Mutating a minibinder against a bacterial ubiquinone biosynthesis O-methyltransferase

Target sequence: MSHNDAEQHWSGRYAAAGEDYLFGTTPNKFLARQAARLVPGMSALSVADGEGRNSVWLAEEGLAVTALELSPVALHKARRLAAERHVEVDFVQANVLEWAWPEASYDVIAAIFIQFASPAERTILFGLMQRALKPGGLLLLHGYTPKQLEYRTGGPSTLENLYTEALLSEAFAAMEILELREHEDQLEEGSGGHRGHWGRSALIDLVARKPR

Starting minibinder: QSFLDFLSPEDLEELYRLRDAYREAKRRGGDPDDEGFDEREFYSFFDHLLGIAQRNGMDPDDFFDQLFEFMQ

Folding the sequences together gives this model.
Amino acid sequence: MSHNDAEQHWSGRYAAAGEDYLFGTTPNKFLARQAARLVPGMSALSVADGEGRNSVWLAEEGLAVTALELSPVALHKARRLAAERHVEVDFVQANVLEWAWPEASYDVIAAIFIQFASPAERTILFGLMQRALKPGGLLLLHGYTPKQLEYRTGGPSTLENLYTEALLSEAFAAMEILELREHEDQLEEGSGGHRGHWGRSALIDLVARKPR
Amino acid sequence: QSFLDFLSPEDLEELYRLRDAYREAKRRGGDPDDEGFDEREFYSFFDHLLGIAQRNGMDPDDFFDQLFEFMQ
Repeated sequence: MSHNDAEQHWSGRYAAAGEDYLFGTTPNKFLARQAARLVPGMSALSVADGEGRNSVWLAEEGLAVTALELSPVALHKARRLAAERHVEVDFVQANVLEWAWPEASYDVIAAIFIQFASPAERTILFGLMQRALKPGGLLLLHGYTPKQLEYRTGGPSTLENLYTEALLSEAFAAMEILELREHEDQLEEGSGGHRGHWGRSALIDLVARKPR
Repeated sequence: QSFLDFLSPEDLEELYRLRDAYREAKRRGGDPDDEGFDEREFYSFFDHLLGIAQRNGMDPDDFFDQLFEFMQ
């Protein structure tokens, strides 16, 4: 027969295990690959930061980080992650289109999956990001391409919000493009049983530098 | 008090749908964003639930604890 004490220990133990992060606690893979470009002491802005996995990682790399996020629920998780990792991040609850963006203030701007913006909103947002970079500052942008609609794995459902090389090339024509490429996650070679569209994503990476 | 007590049947259904989707993505592993999982959709709905809980007098910290335990 079960023991009341054993049940209480299991129940208390699971309750004390507490919260999980819905989207993980490690940085986006594209962002993490940029580590060699990051120098401790640089200022950074993380746009639409979410649960903090990117901003907290940037802070762990020694950067002075501001993180914009609209969701109070996401910010709750992000502040707790920063506390758990013993880093400081300036978390700002903000709609990125309404925030008072400072000019020429950041060495690095991370814009990871910010495709909630319509084409008109995107034009404004991309302009704000470019003005907020210091001369010589880096934009690190990552998102989905139109091919993502074929994979049914999520992401933006609106074709106009998806990125192409042509769109990004034109949008950031005033900057030096250091990296711009479309790519996909690869299926395991010859592995049995996997549906090609599970876990597959159609992605685009941009690294751009503001002229000095 | 449980935040679930404040939810309409429609909100309860969406909450369970999102929990099922989260559990499936977690079981698959990997980077959820690169796997097409939409963080903004989840948090947009959770912010809606926070509004309901606050209108019914629930302490936000209690709501946060309950929500994230529920999602496990």

The binder's second helix lies against the target's Leu22, Phe23, Glu51 and the stretch from Ser71 to Ala74. Its third helix meets target Val73, His76, Lys77 and Arg80, while the loop after its first helix reaches target Arg53, Gly155 and Ser201. All structures and binding effects here are computed and would still need confirming by experiment. Each candidate is compared with the baseline, meaning the best design so far, and mutations always refer to the binder.

Candidate 1 is E35M/Y43T. Predicted affinity is far lower, with no reliable binding pose. In the binder's second helix, Tyr43 hydrogen bonds to target Glu51 and packs against Phe23, Ser71, Val73 and Ala74. Threonine keeps a hydroxyl but lacks the ring's reach and surface. Since the binder's loop residue Glu35 has no stable contact to lose, the tyrosine is the likelier cause.

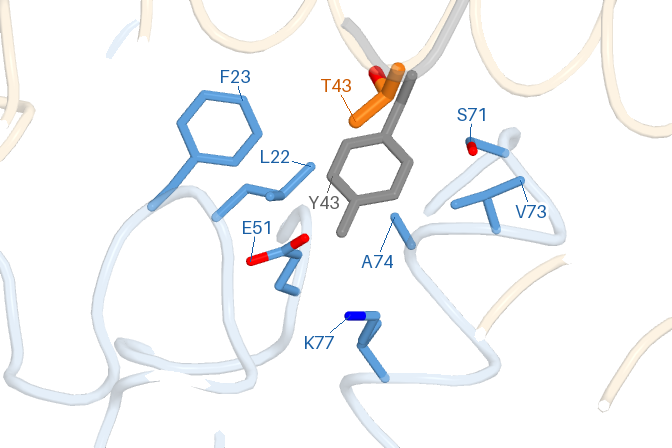
Y43T near target Phe23, Glu51 and Val73, with the old side chain gray, the new one orange and target residues blue. Throughout, dashed lines are the polar contacts of just the one model drawn; only those that persist from model to model count as bonds in the text.

Candidate 2, G36D/D47Y, also has much lower predicted affinity and no trustworthy pose. The binder's loop residue Gly36 makes a backbone hydrogen bond with target Gly155, and adding a side chain could restrict that approach. On the second helix, binder Asp47 hydrogen bonds to target Ser71 and the Val73 backbone, a job suited to a short carboxylate rather than a bulky ring. Either mutation could be responsible.

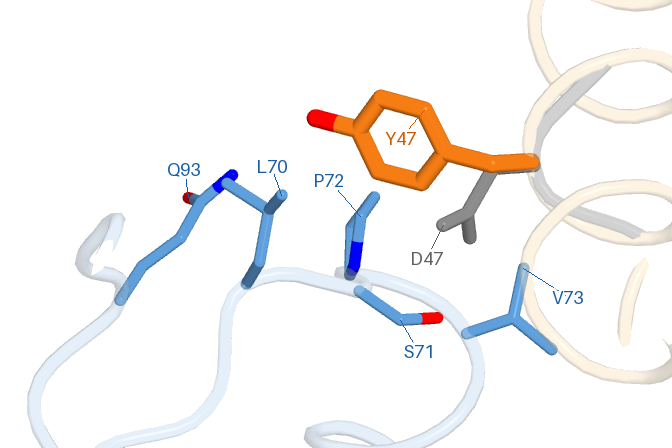
D47Y laid onto the baseline pose, beside target Ser71, Pro72 and Val73.

Candidate 3 carries D38N/F64R, and predicted affinity falls sharply, leaving no dependable pose. The binder's Asp38 only grazes target Phe23 and Gly155, whereas its Phe64, in the third helix, rests on target Val73 and His76. Arginine would bring a positive charge onto a partly nonpolar surface near target Lys77 and Arg80, which may explain the loss.

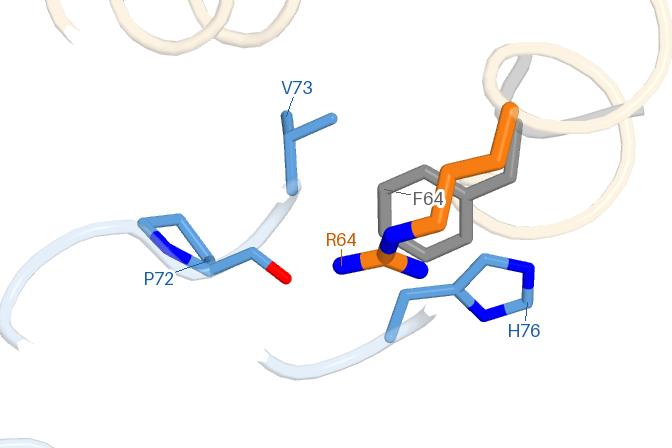
F64R overlaid on the baseline pose, with target Pro72, Val73 and His76.

Candidate 4 is E35D/D65M. Here too the predicted affinity is far lower and the pose is unresolved. Shortening binder Glu35 removes no lasting contact, but methionine cannot replace the salt bridge from binder Asp65 to target Arg80. That suggests the third helix benefits from an acid here, though the mutations are not tested separately.

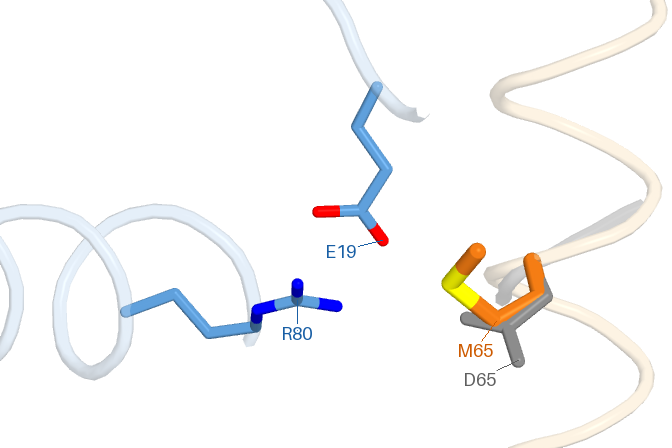
D65M superimposed on the baseline pose, with target Glu19 and Arg80.

Candidate 5, A25I/F64L, gives higher predicted affinity and becomes the baseline. Binder position 25, in the first helix, has no steady target contact with either side chain. Leu64 keeps the phenylalanine's contact with target His76 and trades Val73 for Arg80, so an aromatic ring appears unnecessary. Elsewhere, binder Tyr22 gains a hydrogen bond to the target's Glu19 backbone, and binder Phe42 settles against target Leu22. A small adjustment in fit, from either mutation, may underlie the gain.

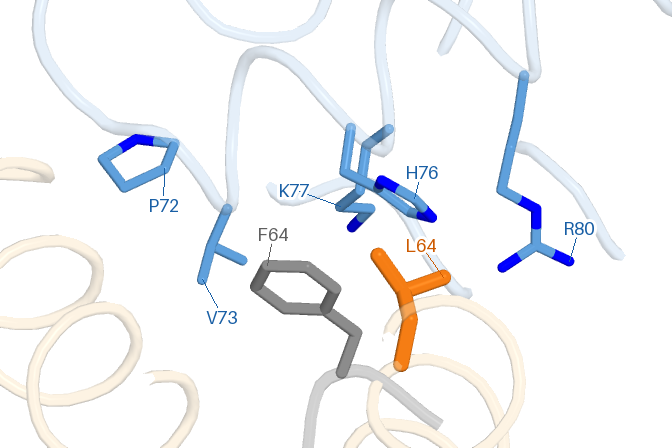
F64L among target Val73, His76 and Arg80.

Candidate 6 tries E35A/F37M in the binder's loop. Predicted affinity is essentially unchanged, so the baseline stays. Ala35 exchanges a glancing contact with target Thr153 for packing against Leu187, and Met37 lies on target Phe23 just as the phenylalanine does. A flexible hydrophobic side chain seems able to stand in for that ring.

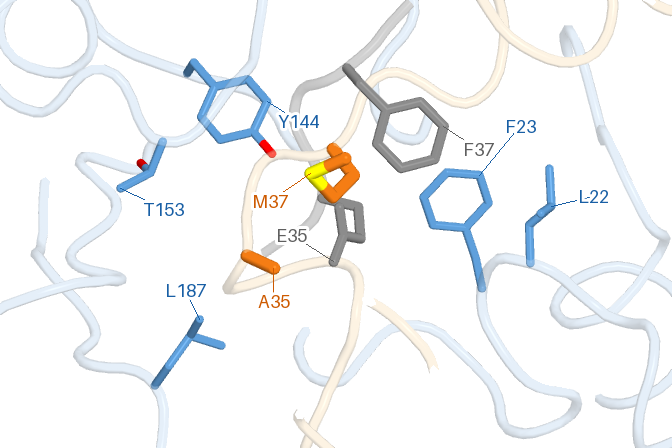
E35A/F37M with target Phe23, Thr153 and Leu187.

Candidate 7 is R28S/L64I. Predicted affinity is higher, and both mutations carry forward. Binder Ile64 touches target Val73, His76 and Lys77, where leucine touches His76 and Arg80, so its different branching may suit this helix surface better. In the binder's first helix, Ser28 gives up the arginine's packing on target Trp198, which binder Glu35 now contacts instead. The benefit cannot be assigned to one mutation.

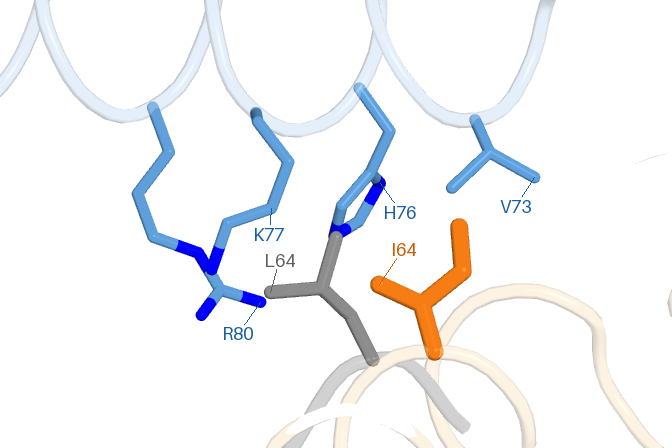
L64I against target Val73, His76, Lys77 and Arg80.

Candidate 8 changes the second helix with D47S/L50M. The result is a steep drop in predicted affinity, without a convincing pose. Serine is shorter than binder Asp47 and uncharged, so it may fail to engage both target Ser71 and the Val73 backbone. Methionine remains hydrophobic but differs in shape from binder Leu50, which covers target Pro72 and Val73. Even mild-looking mutations are costly together on this patch.

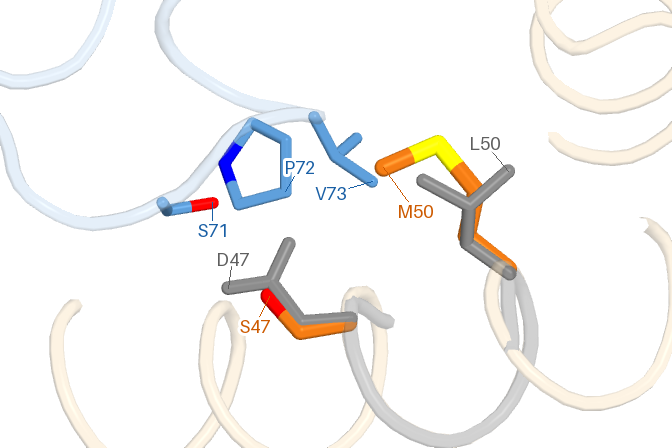
D47S/L50M placed on the baseline pose, next to target Ser71, Pro72 and Val73.

Candidate 9, F37W/Y43R, is far lower in predicted affinity, and no credible pose emerges. Arginine might look like a partner for target Glu51, but it is unlikely to reproduce the packing of binder Tyr43 against Ser71, Val73 and Ala74. Together with the threonine result, this points to a need for the tyrosine's shape. Tryptophan at binder position 37 could also be too large beside target Phe23.

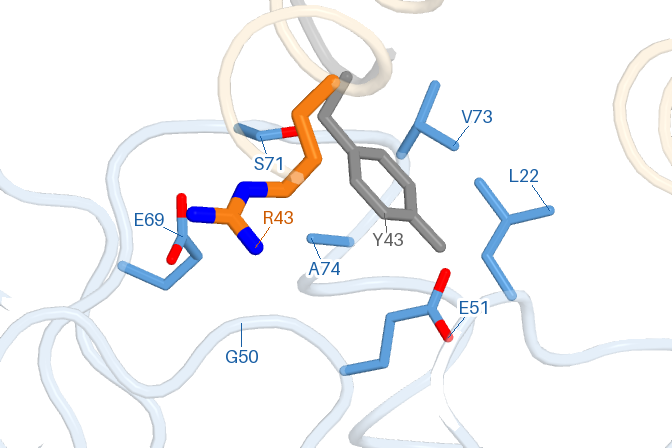
Y43R with target Glu51, Ser71, Val73 and Ala74.

Candidate 10 brings in E24Q/F68V, and predicted affinity is lower. Binder position 24 makes no steady contact either way. In the third helix, binder Phe68 spans target Asp20, Leu22, Val73 and Lys77, while valine reaches only Asp20 and Leu22. The pose shifts: the binder's loop gains backbone hydrogen bonds to target Arg53 and Tyr144 but loses the one to Ser201, and binder Ile64 leaves target Val73. Valine probably gives up the ring's reach without offering enough in exchange.

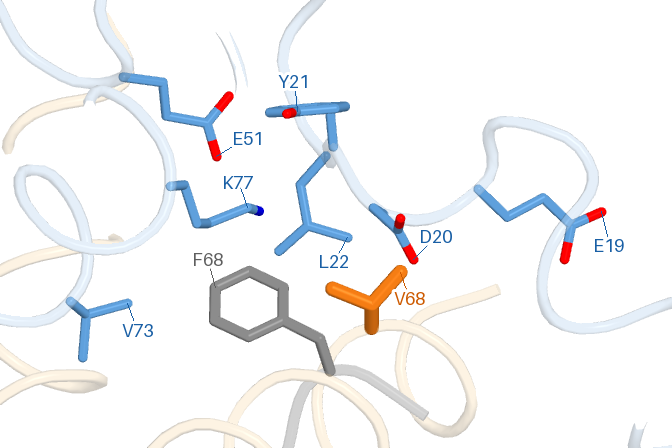
F68V near target Asp20, Leu22, Val73 and Lys77.

Candidate 11 is F46L/D61Y. Predicted affinity comes out much lower. Binder Phe46, in the second helix, bridges target Leu22 and Val73, but leucine holds only Val73. In the third helix, Tyr61 replaces the aspartate's hydrogen bond to target His76 with simple packing. New contacts, including a salt bridge from binder Asp31 to target Arg53, apparently do not compensate. Either mutation, or both, may account for the drop.

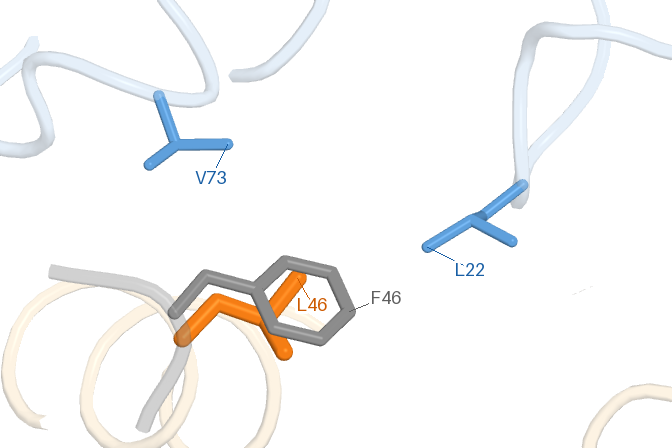
F46L beside target Leu22 and Val73.

Candidate 12, E35A/F68D, has higher predicted affinity and is the new baseline. Binder Asp68 gives up the ring's packing on target Leu22 and Val73 but forms a salt bridge with Lys77, which valine cannot do. That plausibly outweighs sitting near the like-charged target Asp20. Binder Ala35 loses target Trp198 and just brushes Thr153 and Gly154. Meanwhile, binder Tyr43 gains target Lys77, the binder's Asp61 backbone bonds to target Arg80, and binder Phe46 loses target Leu22. E35A was part of a neutral pair in candidate 6, which hints that F68D matters more without proving it.

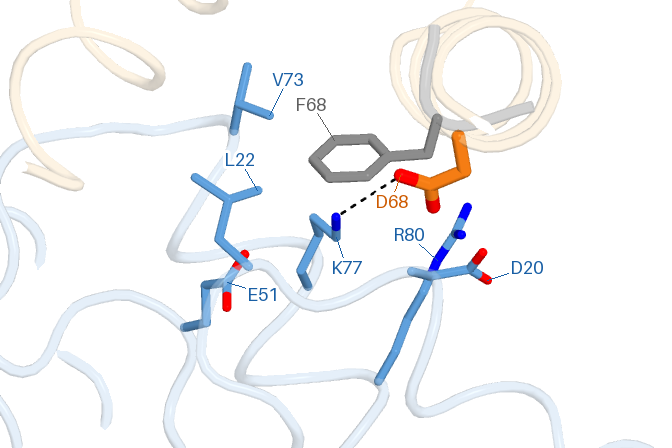
F68D with target Asp20, Lys77 and Arg80.

Candidate 13 makes I25L/L50D. Predicted affinity is far below the baseline, and the complex has no well-defined pose. Binder Ile25 has no regular contact with the target, while binder Leu50 packs on target Pro72 and Val73. Aspartate would put a charge against these nonpolar side chains with no obvious partner, making it the main suspect.

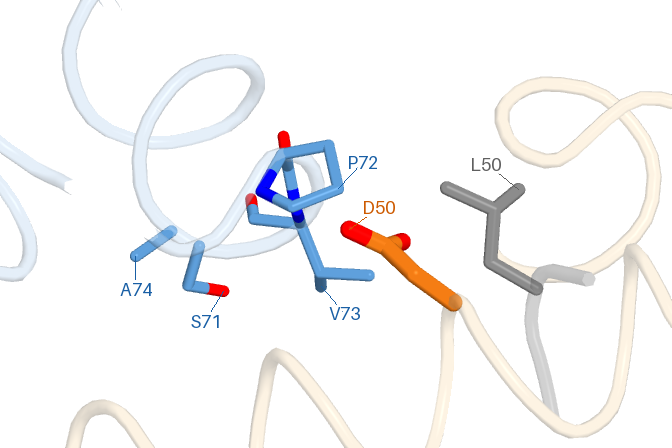
L50D laid over the baseline pose, by target Pro72, Val73 and Ala74.

Candidate 14, Y22F/I25L in the first helix, leaves predicted affinity about level and is not kept. Binder Phe22 still packs on target Leu22 but lacks the hydroxyl that bonds to the Glu19 backbone. Binder Leu25 lightly touches target Leu22, and binder Glu39 loses its hydrogen bond to the target's Glu51 backbone. The hydroxyl looks dispensable, and tolerance of I25L here strengthens the case against L50D in candidate 13.

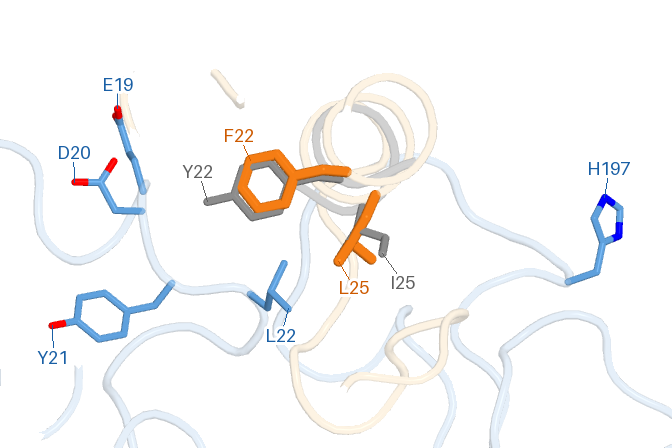
Y22F/I25L near target Glu19 and Leu22.

Candidate 15 is L50E/D68E, for which predicted affinity is far lower and the pose cannot be trusted. Again an acid replaces binder Leu50 over target Pro72 and Val73. Glutamate at binder position 68 keeps the charge that pairs with target Lys77, though its extra length could alter the geometry. Position 50 is the likelier problem, since every candidate changing it has lost its pose.

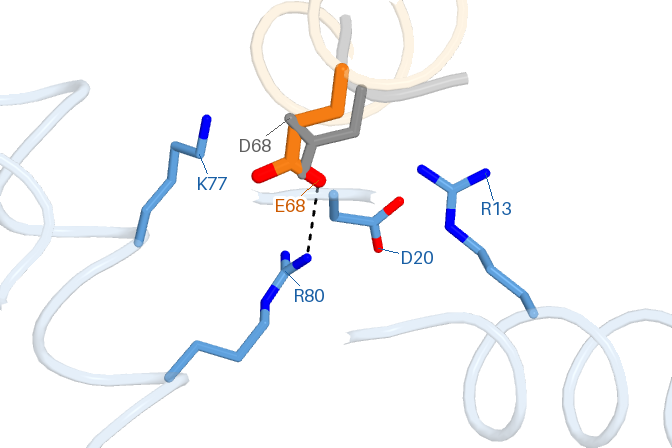
D68E with target Asp20, Lys77 and Arg80.

Candidate 16 combines Y22P/F42L and shows lower predicted affinity. Binder Pro22 loses both the packing on target Leu22 and the bond to Glu19, and proline may also distort the first helix. In the second helix, Leu42 only skims target Leu22 and Phe23, where phenylalanine packs against Leu22. The binder shifts, and its loop loses contacts with target Lys29, Phe23 and Asp185. Compared with candidate 14, this suggests that ring coverage of target Leu22 matters more than the hydroxyl.

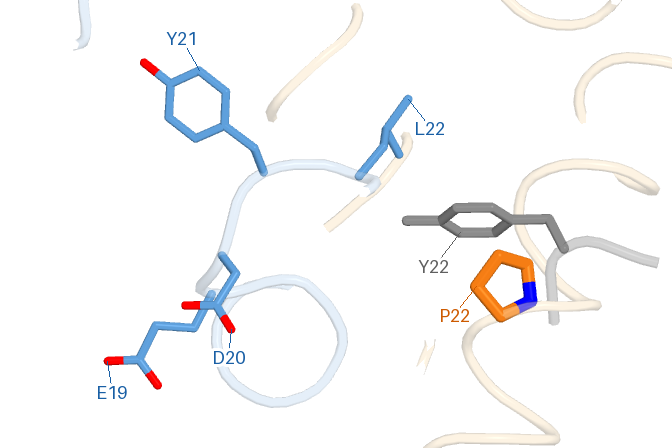
Y22P alongside target Glu19, Tyr21 and Leu22.

Candidate 17 is D33E/Q72R. Predicted affinity is higher, and both mutations are kept. In the binder's loop, the longer Glu33 retains the salt bridge with target Arg53, exchanges packing on Asn28 for Arg53 and Phe113, and adds a backbone hydrogen bond to Tyr144. At the binder's C-terminus, Arg72 turns a hydrogen bond with target Asp20 into a salt bridge. Binder Asp31 also switches partners from target Lys29 to Arg53. Better charge pairing at either location could explain the gain.

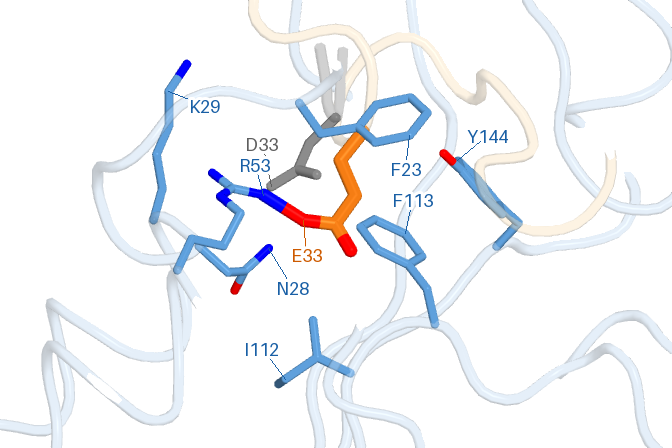
D33E among target Asn28, Arg53, Phe113 and Tyr144.

The best design overall is candidate 17, which differs from the start by A25I/R28S/D33E/E35A/F64I/F68D/Q72R. Its predicted affinity is far higher than the starting design's, and its interface is modelled with confidence.

Final minibinder: QSFLDFLSPEDLEELYRLRDAYREIKRSGGDPEDAGFDEREFYSFFDHLLGIAQRNGMDPDDFIDQLDEFMR

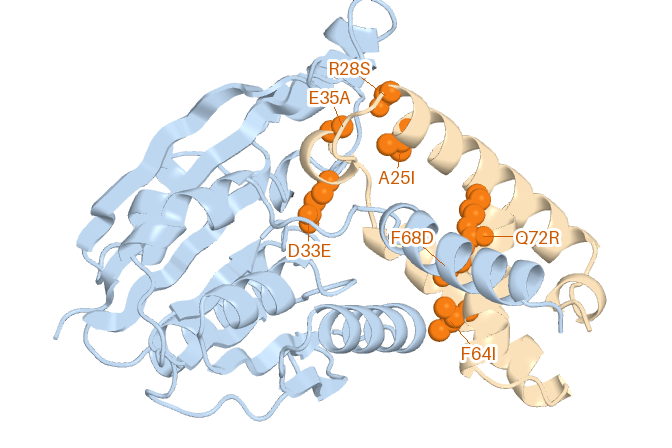
The whole final complex, with the target pale blue, the binder pale orange and side chains that differ from the start as orange spheres.

The predictions favor a preserved second helix at the center of the interface. Binder Tyr43 supplies a ring and a hydroxyl at target Glu51 and Val73, Asp47 offers a short acid to target Ser71 and the Val73 backbone, and Phe46 and Leu50 cover the nonpolar surface around target Val73. Aromatic rings at binder positions 22 and 42 suit target Leu22, and phenylalanine or methionine at 37 suits target Phe23.

Around that center, the predictions favor matched charges. The third helix does best with isoleucine at 64 and aspartates at 61, 65 and 68, facing target His76, Arg80 and Lys77, followed by a terminal arginine for target Asp20. In the binder's loop, acids at 31 and 33 pair with target Arg53, and Gly36 bonds to the target through its backbone.

The mutations to avoid are replacements of binder Tyr43 or Asp47, charges at 50 or 64, proline at 22, valine at 68 and loss of the acids facing target His76 and Arg80. Since every candidate changes two positions at once, these preferences are inferences, best supported where several candidates agree.